# Nanobody substitutions against an argininosuccinate lyase C-terminal domain-containing protein

The target is an argininosuccinate lyase C-terminal domain-containing protein from Pentapetalae.

Target sequence: MGDHNSSQASYIHLVHHLIEECIVLNMGKEECMDALFKHANIKPIITSTVWKELEKENKEFFEAYERRREEIATEKETARIIQDLLSRTTI

Starting nanobody, numbered sequentially along the chain: QVQLQESGGGLVQAGGSLRLSCAASGNTDIIKIMGWYRQAPGKEREFVAAISTSGGPTYADSVKGRFTISRDNAKNTVYLQMNSLKPEDTAVYYCASALRTYWGQGTQVTVSS

Modelled complex:
């Protein structure tokens, strides 16, 4: 007998867990939606819904997390610019 | 089915330091992100810091530069080193999974001027 309520709860718990793994990998919401669709065949709307619910319940964490992600992106861009300058000018 | 137990709270003078510990037991392999929240009297609970199994720390602006979160995966334990403590750091500190699934009982930190 298919336990749709039990299976649905298990599915949501799986999506929640996969989102946590994406956060361990420093991924944003859209990256996570893309990855879960590509690798787990999870519809992006499902991922987006669960992500938004986590944001609502963990507002300060997600604000700090996104700020850290922005800092990392800026540092990578700066490093890329410096490396590009070094490869072209050598001075 | 995860239990979180904080320790290390107490009374300290402003400018002092404390180190909080949070030991996790039970089904700990489902806890990838652990952290600390705090709640001062009459205020909402607020995020302090979190760390993942890969060692990527995230801090609230109010503690950045003063607090350091770390984790010992072998002991399933997360630490919060709190330096340069201020009276406004006075609160009950809770260990939690960062996404609020599991909570500890809390440990009191009181910073006197």
């Amino acid at each position: 007998m298919g336990d749709h309520n039990s299976s649905q709860a298990s599915y949501i718990h799986l999506v929640h867990h996969l989102i946590e793994e994406c956060i361990v990998l420093n991924m944003g919401k859209e990256e996570c939606m893309d990855a879960l669709f590509k690798h787990a065949n999870i519809k992006p709307i499902i991922t987006s819904t669960v992500w938004k619910e986590l944001e609502k319940e963990n507002k300060e964490f997600f604000e700090a997390y996104e700020r850290r992600r922005e800092e990392i992106a800026t540092e990578k861009e700066t490093a890329r610019i410096i490396q590009d300058l070094l490869s072209r000018t050598t001075i | 089915q995860v239990q979180l137990q904080e320790s290390g709270g107490g009374l300290v003078q402003a400018g002092g330091s404390l180190r909080l510990s949070c030991a996790a037991s039970g089904n700990t392999d489902i806890i990838k992100i652990m952290g600390w929240y705090r709640q001062a009297p009459g205020k909402e609970r607020e995020f302090v810091a979190a760390i993942s199994t890969s060692g990527g720390p995230t801090y609230a602006d109010s503690v950045k530069g003063r607090f350091t979160i770390s984790r010992d995966n072998a002991k399933n334990t997360v630490y919060l080193q709190m330096n340069s403590l201020k009276p406004e750091d006075t609160a009950v500190y809770y260990c939690a999974s960062a996404l609020r699934t599991y909570w500890g009982q809390g440990t009191q930190v009181t910073v006197s001027s």

All structures and outcomes here are computational predictions, and no effect on binding has been measured experimentally.

## Round 1: positions 57 and 100

Changing proline 57 to tryptophan in CDR2 and arginine 100 to asparagine in CDR3 leaves the design ranked about level with its parent, the best design so far. Trp57 rests against target Arg68, replacing the hydrogen bond made by the proline backbone. Asn100 hydrogen-bonds to target Asn58 but gives up the arginine's contacts with target Glu57. Neither substitution is kept.

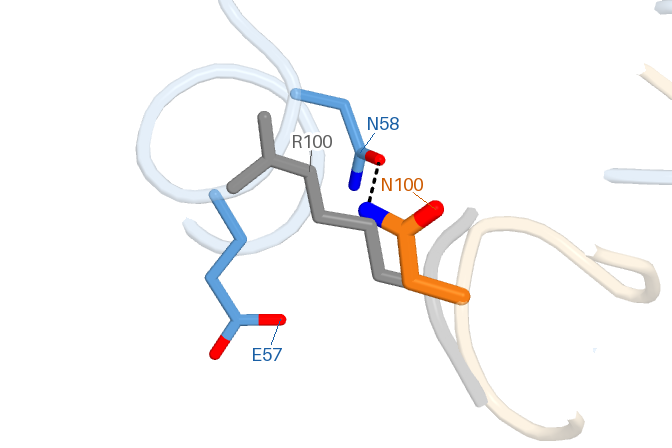
Arginine 100 to asparagine, with the old side chain in gray, the new one in orange, and target Glu57 and Asn58 in blue. Each close-up shows one of several predicted models, with close polar atoms joined by dashes; the text follows the consensus of the predictions, so the two can differ.

## Round 2: position 54

Serine 54 to arginine, in CDR2, comes out ahead in the prediction. The serine donates a hydrogen bond to the backbone of target Val24, whereas the arginine lies against both Val24 and Leu25. Its long aliphatic stem probably covers this hydrophobic patch well enough to outweigh the lost bond. Arg54 is carried forward.

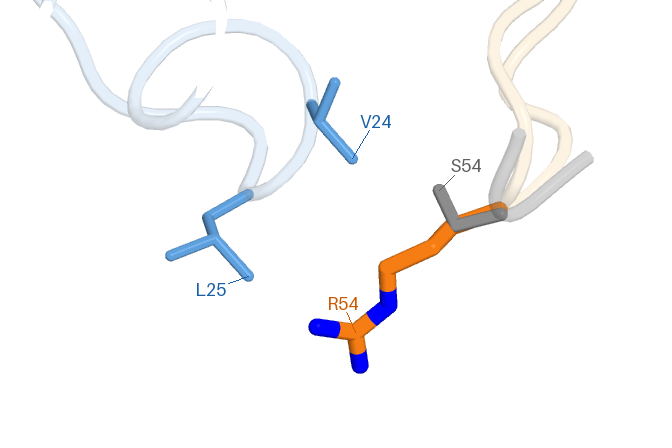
Serine 54 to arginine, beside target Val24 and Leu25.

## Round 3: position 58

With threonine 58 changed to valine in CDR2, the design ranks better. Thr58 touches only target Ala64, while Val58 also reaches target Phe61 and Arg68. The two side chains are similar in shape, so exchanging a hydroxyl for a methyl group plausibly suits the largely nonpolar surroundings. Binder Ile33 also gains contact with target Phe61, and the backbone of binder Tyr59 hydrogen-bonds to target Arg67. Val58 joins the parent.

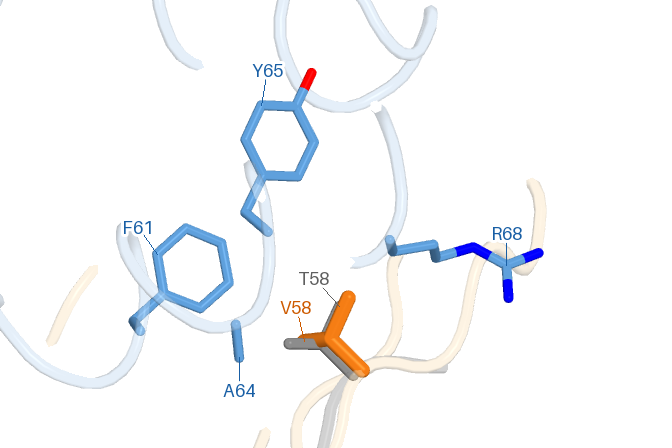
Threonine 58 to valine, with target Phe61, Ala64, Tyr65 and Arg68.

## Round 4: position 98

Alanine 98 to valine, in CDR3, ranks better than the parent. Ala98 has no consistent target contact in that design, but the larger valine meets the ring of target Phe61. Its neighbors gain contacts too: the backbone of binder Leu99 hydrogen-bonds to target His16, and binder Arg100 touches target His16 and Glu20. The benefit may therefore reflect how the whole loop sits as well as the added hydrophobic surface. Val98 is retained.

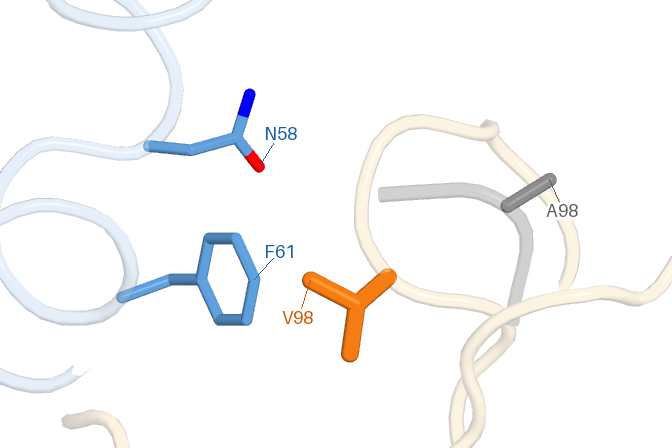
Alanine 98 to valine near target Asn58 and Phe61, with the old binder laid onto the new pose.

## Round 5: position 33

Replacing isoleucine 33 with phenylalanine in CDR1 puts the design behind in the prediction. The ring keeps the isoleucine's contacts with target Ile23 and Phe61 and adds Val24. Binder Phe47 also reaches target Ala64, and the binder Leu99 backbone hydrogen-bonds to target Asn58. These gains do not explain the decline, although a rigid ring may fit the space less comfortably. Ile33 stays.

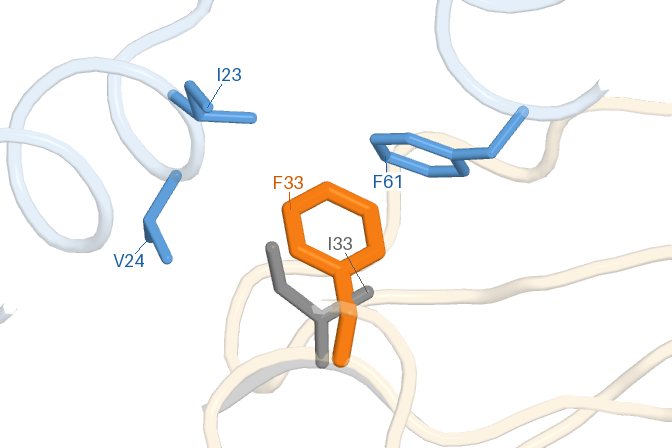
Isoleucine 33 to phenylalanine, among target Ile23, Val24 and Phe61.

## Round 6: position 30

Isoleucine 30 to valine, in CDR1, makes no appreciable difference to the ranking. Both side chains only graze target Glu20, so removing one carbon changes little at the interface. The parent keeps Ile30.

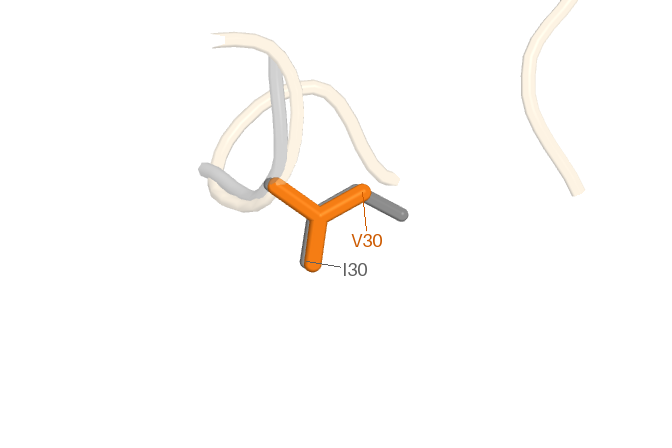
Isoleucine 30 to valine, with no target residue close enough to be drawn.

## Round 7: position 54

The design ranks worse when arginine 54 is changed to aspartate. Asp54 still touches target Val24 but no longer reaches Leu25. A short carboxylate offers little nonpolar surface to this patch, and its charge may be unfavorable on a helix that also carries target Glu20 and Glu21. Arg54 remains in place.

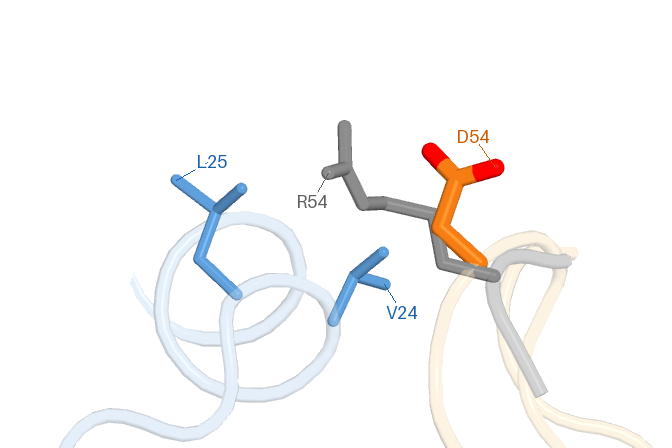
Arginine 54 to aspartate, next to target Val24 and Leu25.

## Round 8: position 57

Proline 57 to alanine comes out even with the parent. The hydrogen bond to target Arg68 comes from the binder backbone and survives the substitution, which suggests that the proline ring itself contributes little. The alanine is not adopted.

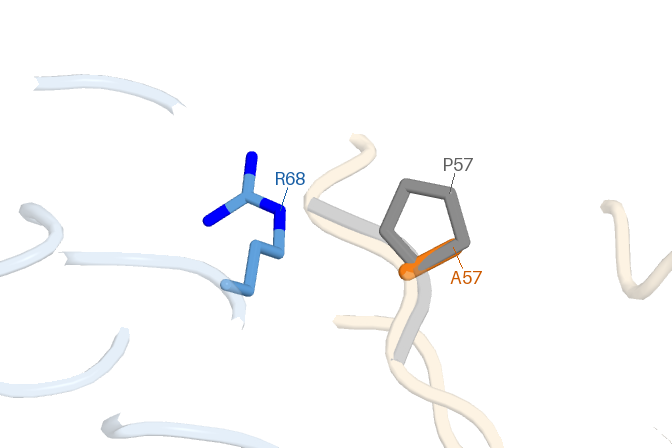
Proline 57 to alanine, beside target Arg68.

## Round 9: position 30

Changing isoleucine 30 to tyrosine leaves the ranking essentially where it was. The larger side chain brushes target His17 as well as Glu20, but engages neither firmly. With valine and tyrosine both neutral, this position appears peripheral to the interface. Ile30 is again kept.

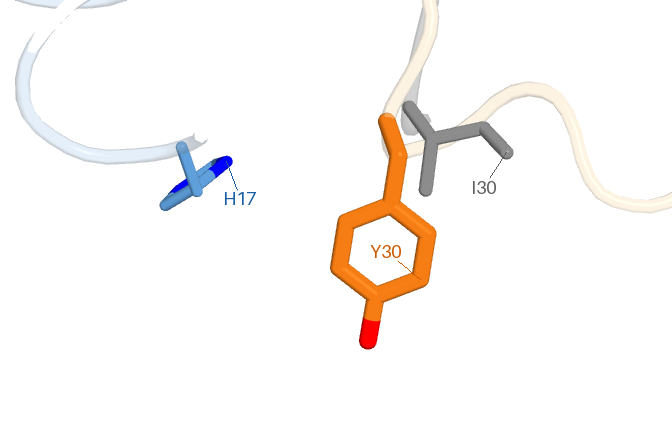
Isoleucine 30 to tyrosine, near target His17.

## Round 10: position 52

Serine 52 to glutamate, in CDR2, comes out behind in the prediction. Ser52 contacts only target Val24, while Glu52 adds Ile23 and forms a salt bridge with target Arg68. Binder Lys32 gains contact with target Glu20, but binder Arg54 loses target Leu25 and binder Arg100 loses target His16. Fitting a longer, charged side chain against hydrophobic residues may cost more than the salt bridge returns. The serine is retained.

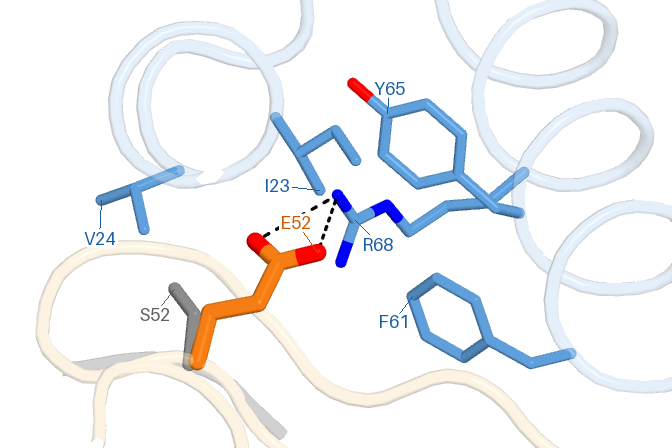
Serine 52 to glutamate, with target Ile23, Val24, Phe61, Tyr65 and Arg68.

## Round 11: position 57

With proline 57 changed to aspartate, the design ranks about the same. The backbone hydrogen bond to target Arg68 disappears, and the aspartate makes only glancing contact with that arginine. Opposite charges placed near each other do not necessarily form a salt bridge, and none appears here. The parent is unchanged.

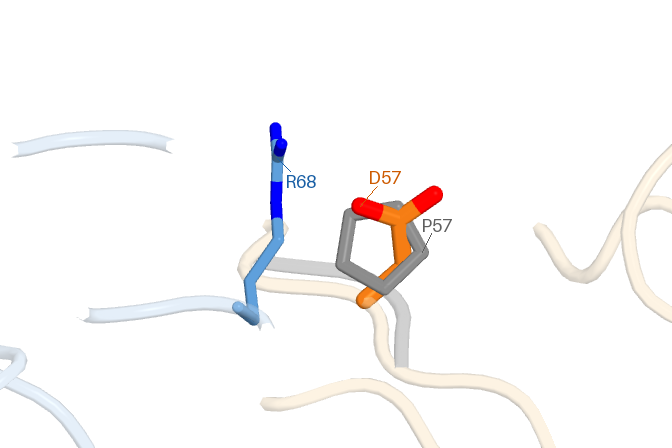
Proline 57 to aspartate, near target Arg68.

## Round 12: positions 57 and 99

Proline 57 to tyrosine and leucine 99 to tryptophan together come out ahead in the prediction. Tyr57 lies along target Arg68 and hydrogen-bonds to it through the side chain, replacing the backbone bond. In CDR3, Trp99 keeps the leucine's contacts with target Asn58, Phe61 and Phe62 and extends to His16, Glu20, Ile23 and Leu54. Its indole also donates a hydrogen bond to the target His16 backbone, whereas Leu99 bonded to that residue through its own backbone.

Binder Lys32 trades its salt bridge with target Glu21 for contacts with His17 and Glu20, including a backbone hydrogen bond to Glu20. Binder Ile33 loses target Phe61, and binder Arg100 loses target His16. Better filling of the groove between the target helices is a plausible source of the gain, but this round cannot apportion credit between the substitutions. Both are carried forward.

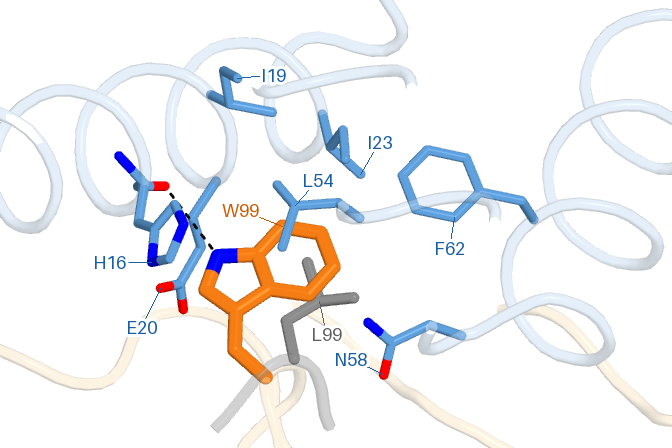
Leucine 99 to tryptophan, surrounded by target His16, Ile19, Glu20, Ile23, Leu54, Asn58 and Phe62.

## Round 13: positions 33 and 54

Combining isoleucine 33 to valine with arginine 54 to lysine gives a design that ranks level with the parent. Val33 preserves the contact and backbone hydrogen bond with target Glu20 but falls short of Ile23 and Val24. Lys54 touches target Val24 without Leu25, and binder Lys32 loses target His17. These contacts seem dispensable here, so at position 54 a long, positive side chain may matter more than reaching Leu25. Neither substitution is kept.

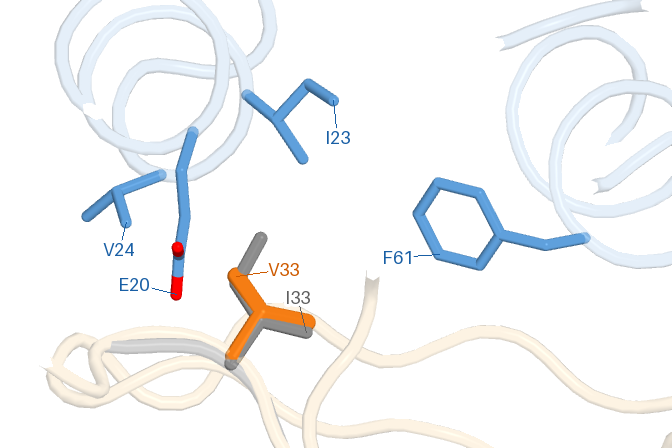
Isoleucine 33 to valine, with target Glu20, Ile23, Val24 and Phe61.

## Round 14: position 99

Tryptophan 99 to isoleucine ranks worse. Of the target residues around the tryptophan, Ile99 touches only Leu54 and Phe62, and the hydrogen bond to the His16 backbone is gone. Binder Ile33 regains target Phe61, but binder Lys32 loses target His17 and binder Val98 loses target Glu20. The smaller, branched side chain probably leaves the groove underfilled. Trp99 stays.

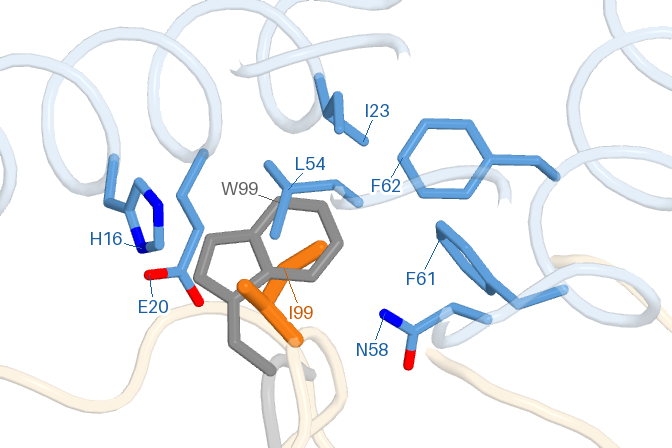
Tryptophan 99 to isoleucine, with target His16, Glu20, Ile23, Leu54, Asn58, Phe61 and Phe62.

## Round 15: positions 52 and 100

Serine 52 to glutamine, paired with arginine 100 to asparagine, falls far behind in the prediction. Gln52 keeps the contact with target Val24 and adds a hydrogen bond to its backbone. Asn100 still bonds to target Asn58 but loses the bond to the target Glu57 backbone. Binder Lys32 also loses target His17, and binder Arg54 loses target Leu25.

Asn100 was tolerated alongside Trp57 in round 1, whereas a longer residue at position 52 ranked worse in round 10. This hints at crowding by the glutamine, although the parents differ and neither substitution is isolated here. Both are discarded.

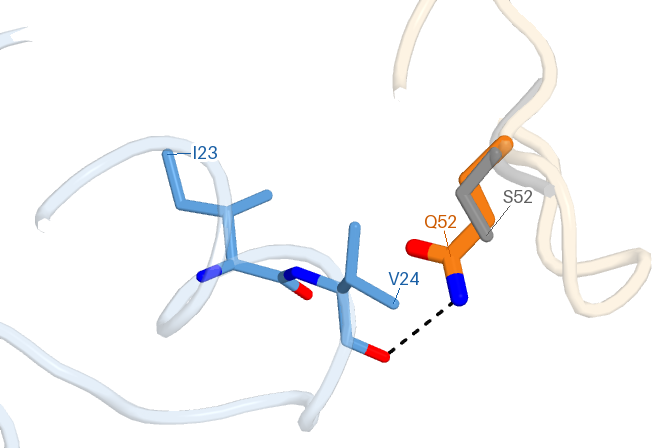
Serine 52 to glutamine, beside target Ile23 and Val24.

## Round 16: positions 53 and 99

Changing threonine 53 to serine in CDR2 and tryptophan 99 to phenylalanine makes the design rank worse. Either residue at position 53 only skims target Val24. Phe99 retains target Glu20, Ile23, Leu54, Phe61 and Phe62, but loses His16 and Asn58 and has no side-chain donor for the hydrogen bond. Binder Lys32 again loses target His17. The contacts point toward position 99, though an effect of the serine cannot be excluded. The parent stands.

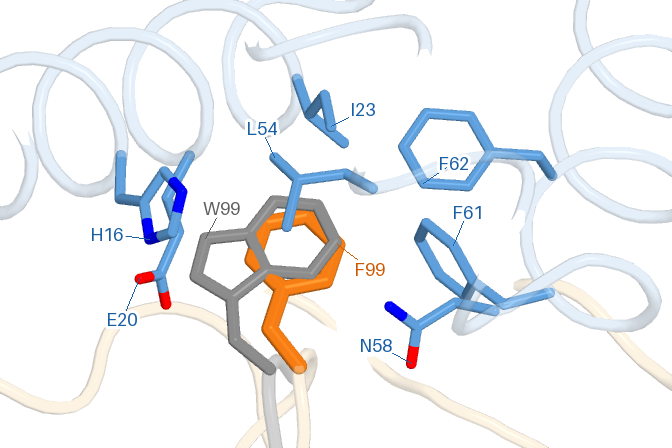
Tryptophan 99 to phenylalanine, with target His16, Glu20, Ile23, Leu54, Asn58, Phe61 and Phe62.

## Round 17: position 98

Returning valine 98 to alanine has little effect on the ranking. Ala98 still touches target Glu20 but loses Phe61. The valine's advantage in round 4 thus appears to depend on context, perhaps because the neighboring Trp99 now anchors the loop. Val98 is kept.

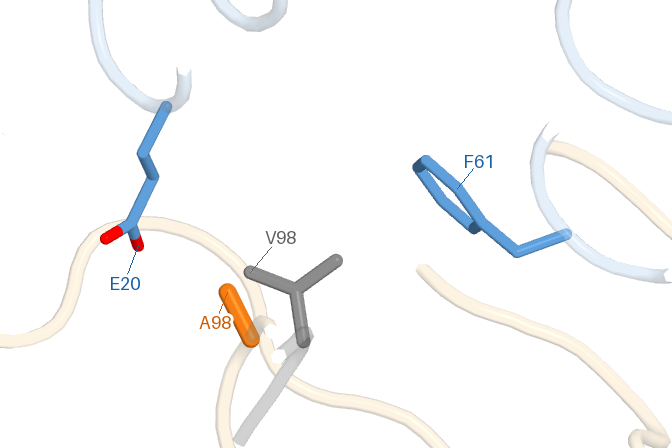
Valine 98 to alanine, near target Glu20 and Phe61.

## Round 18: position 32

Lysine 32 to arginine, in CDR1, comes out even in the prediction. Arg32 preserves the backbone hydrogen bond to target Glu20 and the contacts with Glu20 and Glu21. It gains a salt bridge with Glu21 and contact with target Val24, but gives up His17. Either basic residue seems to suit this acidic stretch, and Lys32 remains.

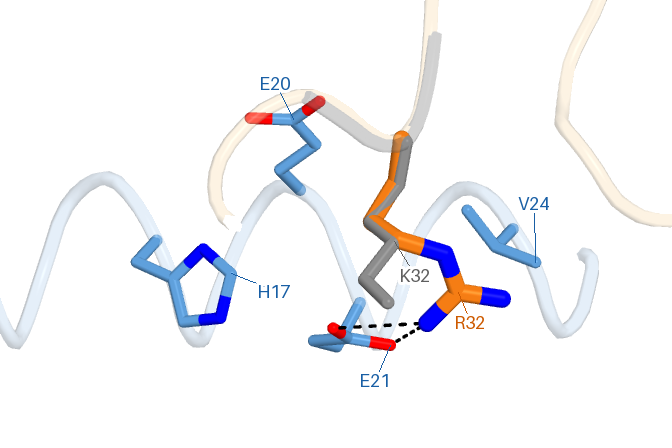
Lysine 32 to arginine, with target His17, Glu20, Glu21 and Val24.

## Final design and target preferences

The best design is the one from round 12, which carries Arg54, Tyr57, Val58, Val98 and Trp99. It ranks far better than the starting nanobody, and its interface is predicted with confidence.

Final sequence: QVQLQESGGGLVQAGGSLRLSCAASGNTDIIKIMGWYRQAPGKEREFVAAISTRGGYVYADSVKGRFTISRDNAKNTVYLQMNSLKPEDTAVYYCASVWRTYWGQGTQVTVSS

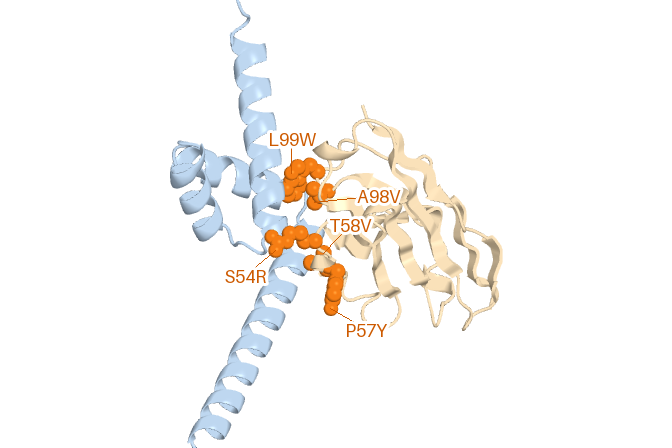
The final complex, with the target in pale blue, the binder in pale orange and the side chains that differ from the start as orange spheres.

The predictions favor tryptophan at binder position 99, where it spans the groove from target His16 and Ile23 to Leu54, Phe61 and Phe62 and supplies a hydrogen bond. They also favor nonpolar residues around target Phe61, notably valine at binder position 58 and, less consistently, at 98. Binder position 54 suits a long, basic side chain over target Val24. Position 32 accepts lysine or arginine beside target Glu20 and Glu21, while binder Arg100 hydrogen-bonds to target Glu57 and Asn58. Binder Tyr57 engages target Arg68, although its separate contribution is unknown, and positions 57 and 30 both tolerate varied side chains.

The framework contributes too, though it was never varied. Binder Phe47 contacts target Glu60 and Phe61, and binder Asp61 and Lys64 form salt bridges with target Arg67 and Glu71, respectively. Binder Glu46 remains close to the like charge of target Glu60.

The predictions favor keeping serine at binder position 52 and an aliphatic residue at 33. They argue against long polar side chains at 52, phenylalanine at 33, aspartate at 54 and a smaller replacement for Trp99.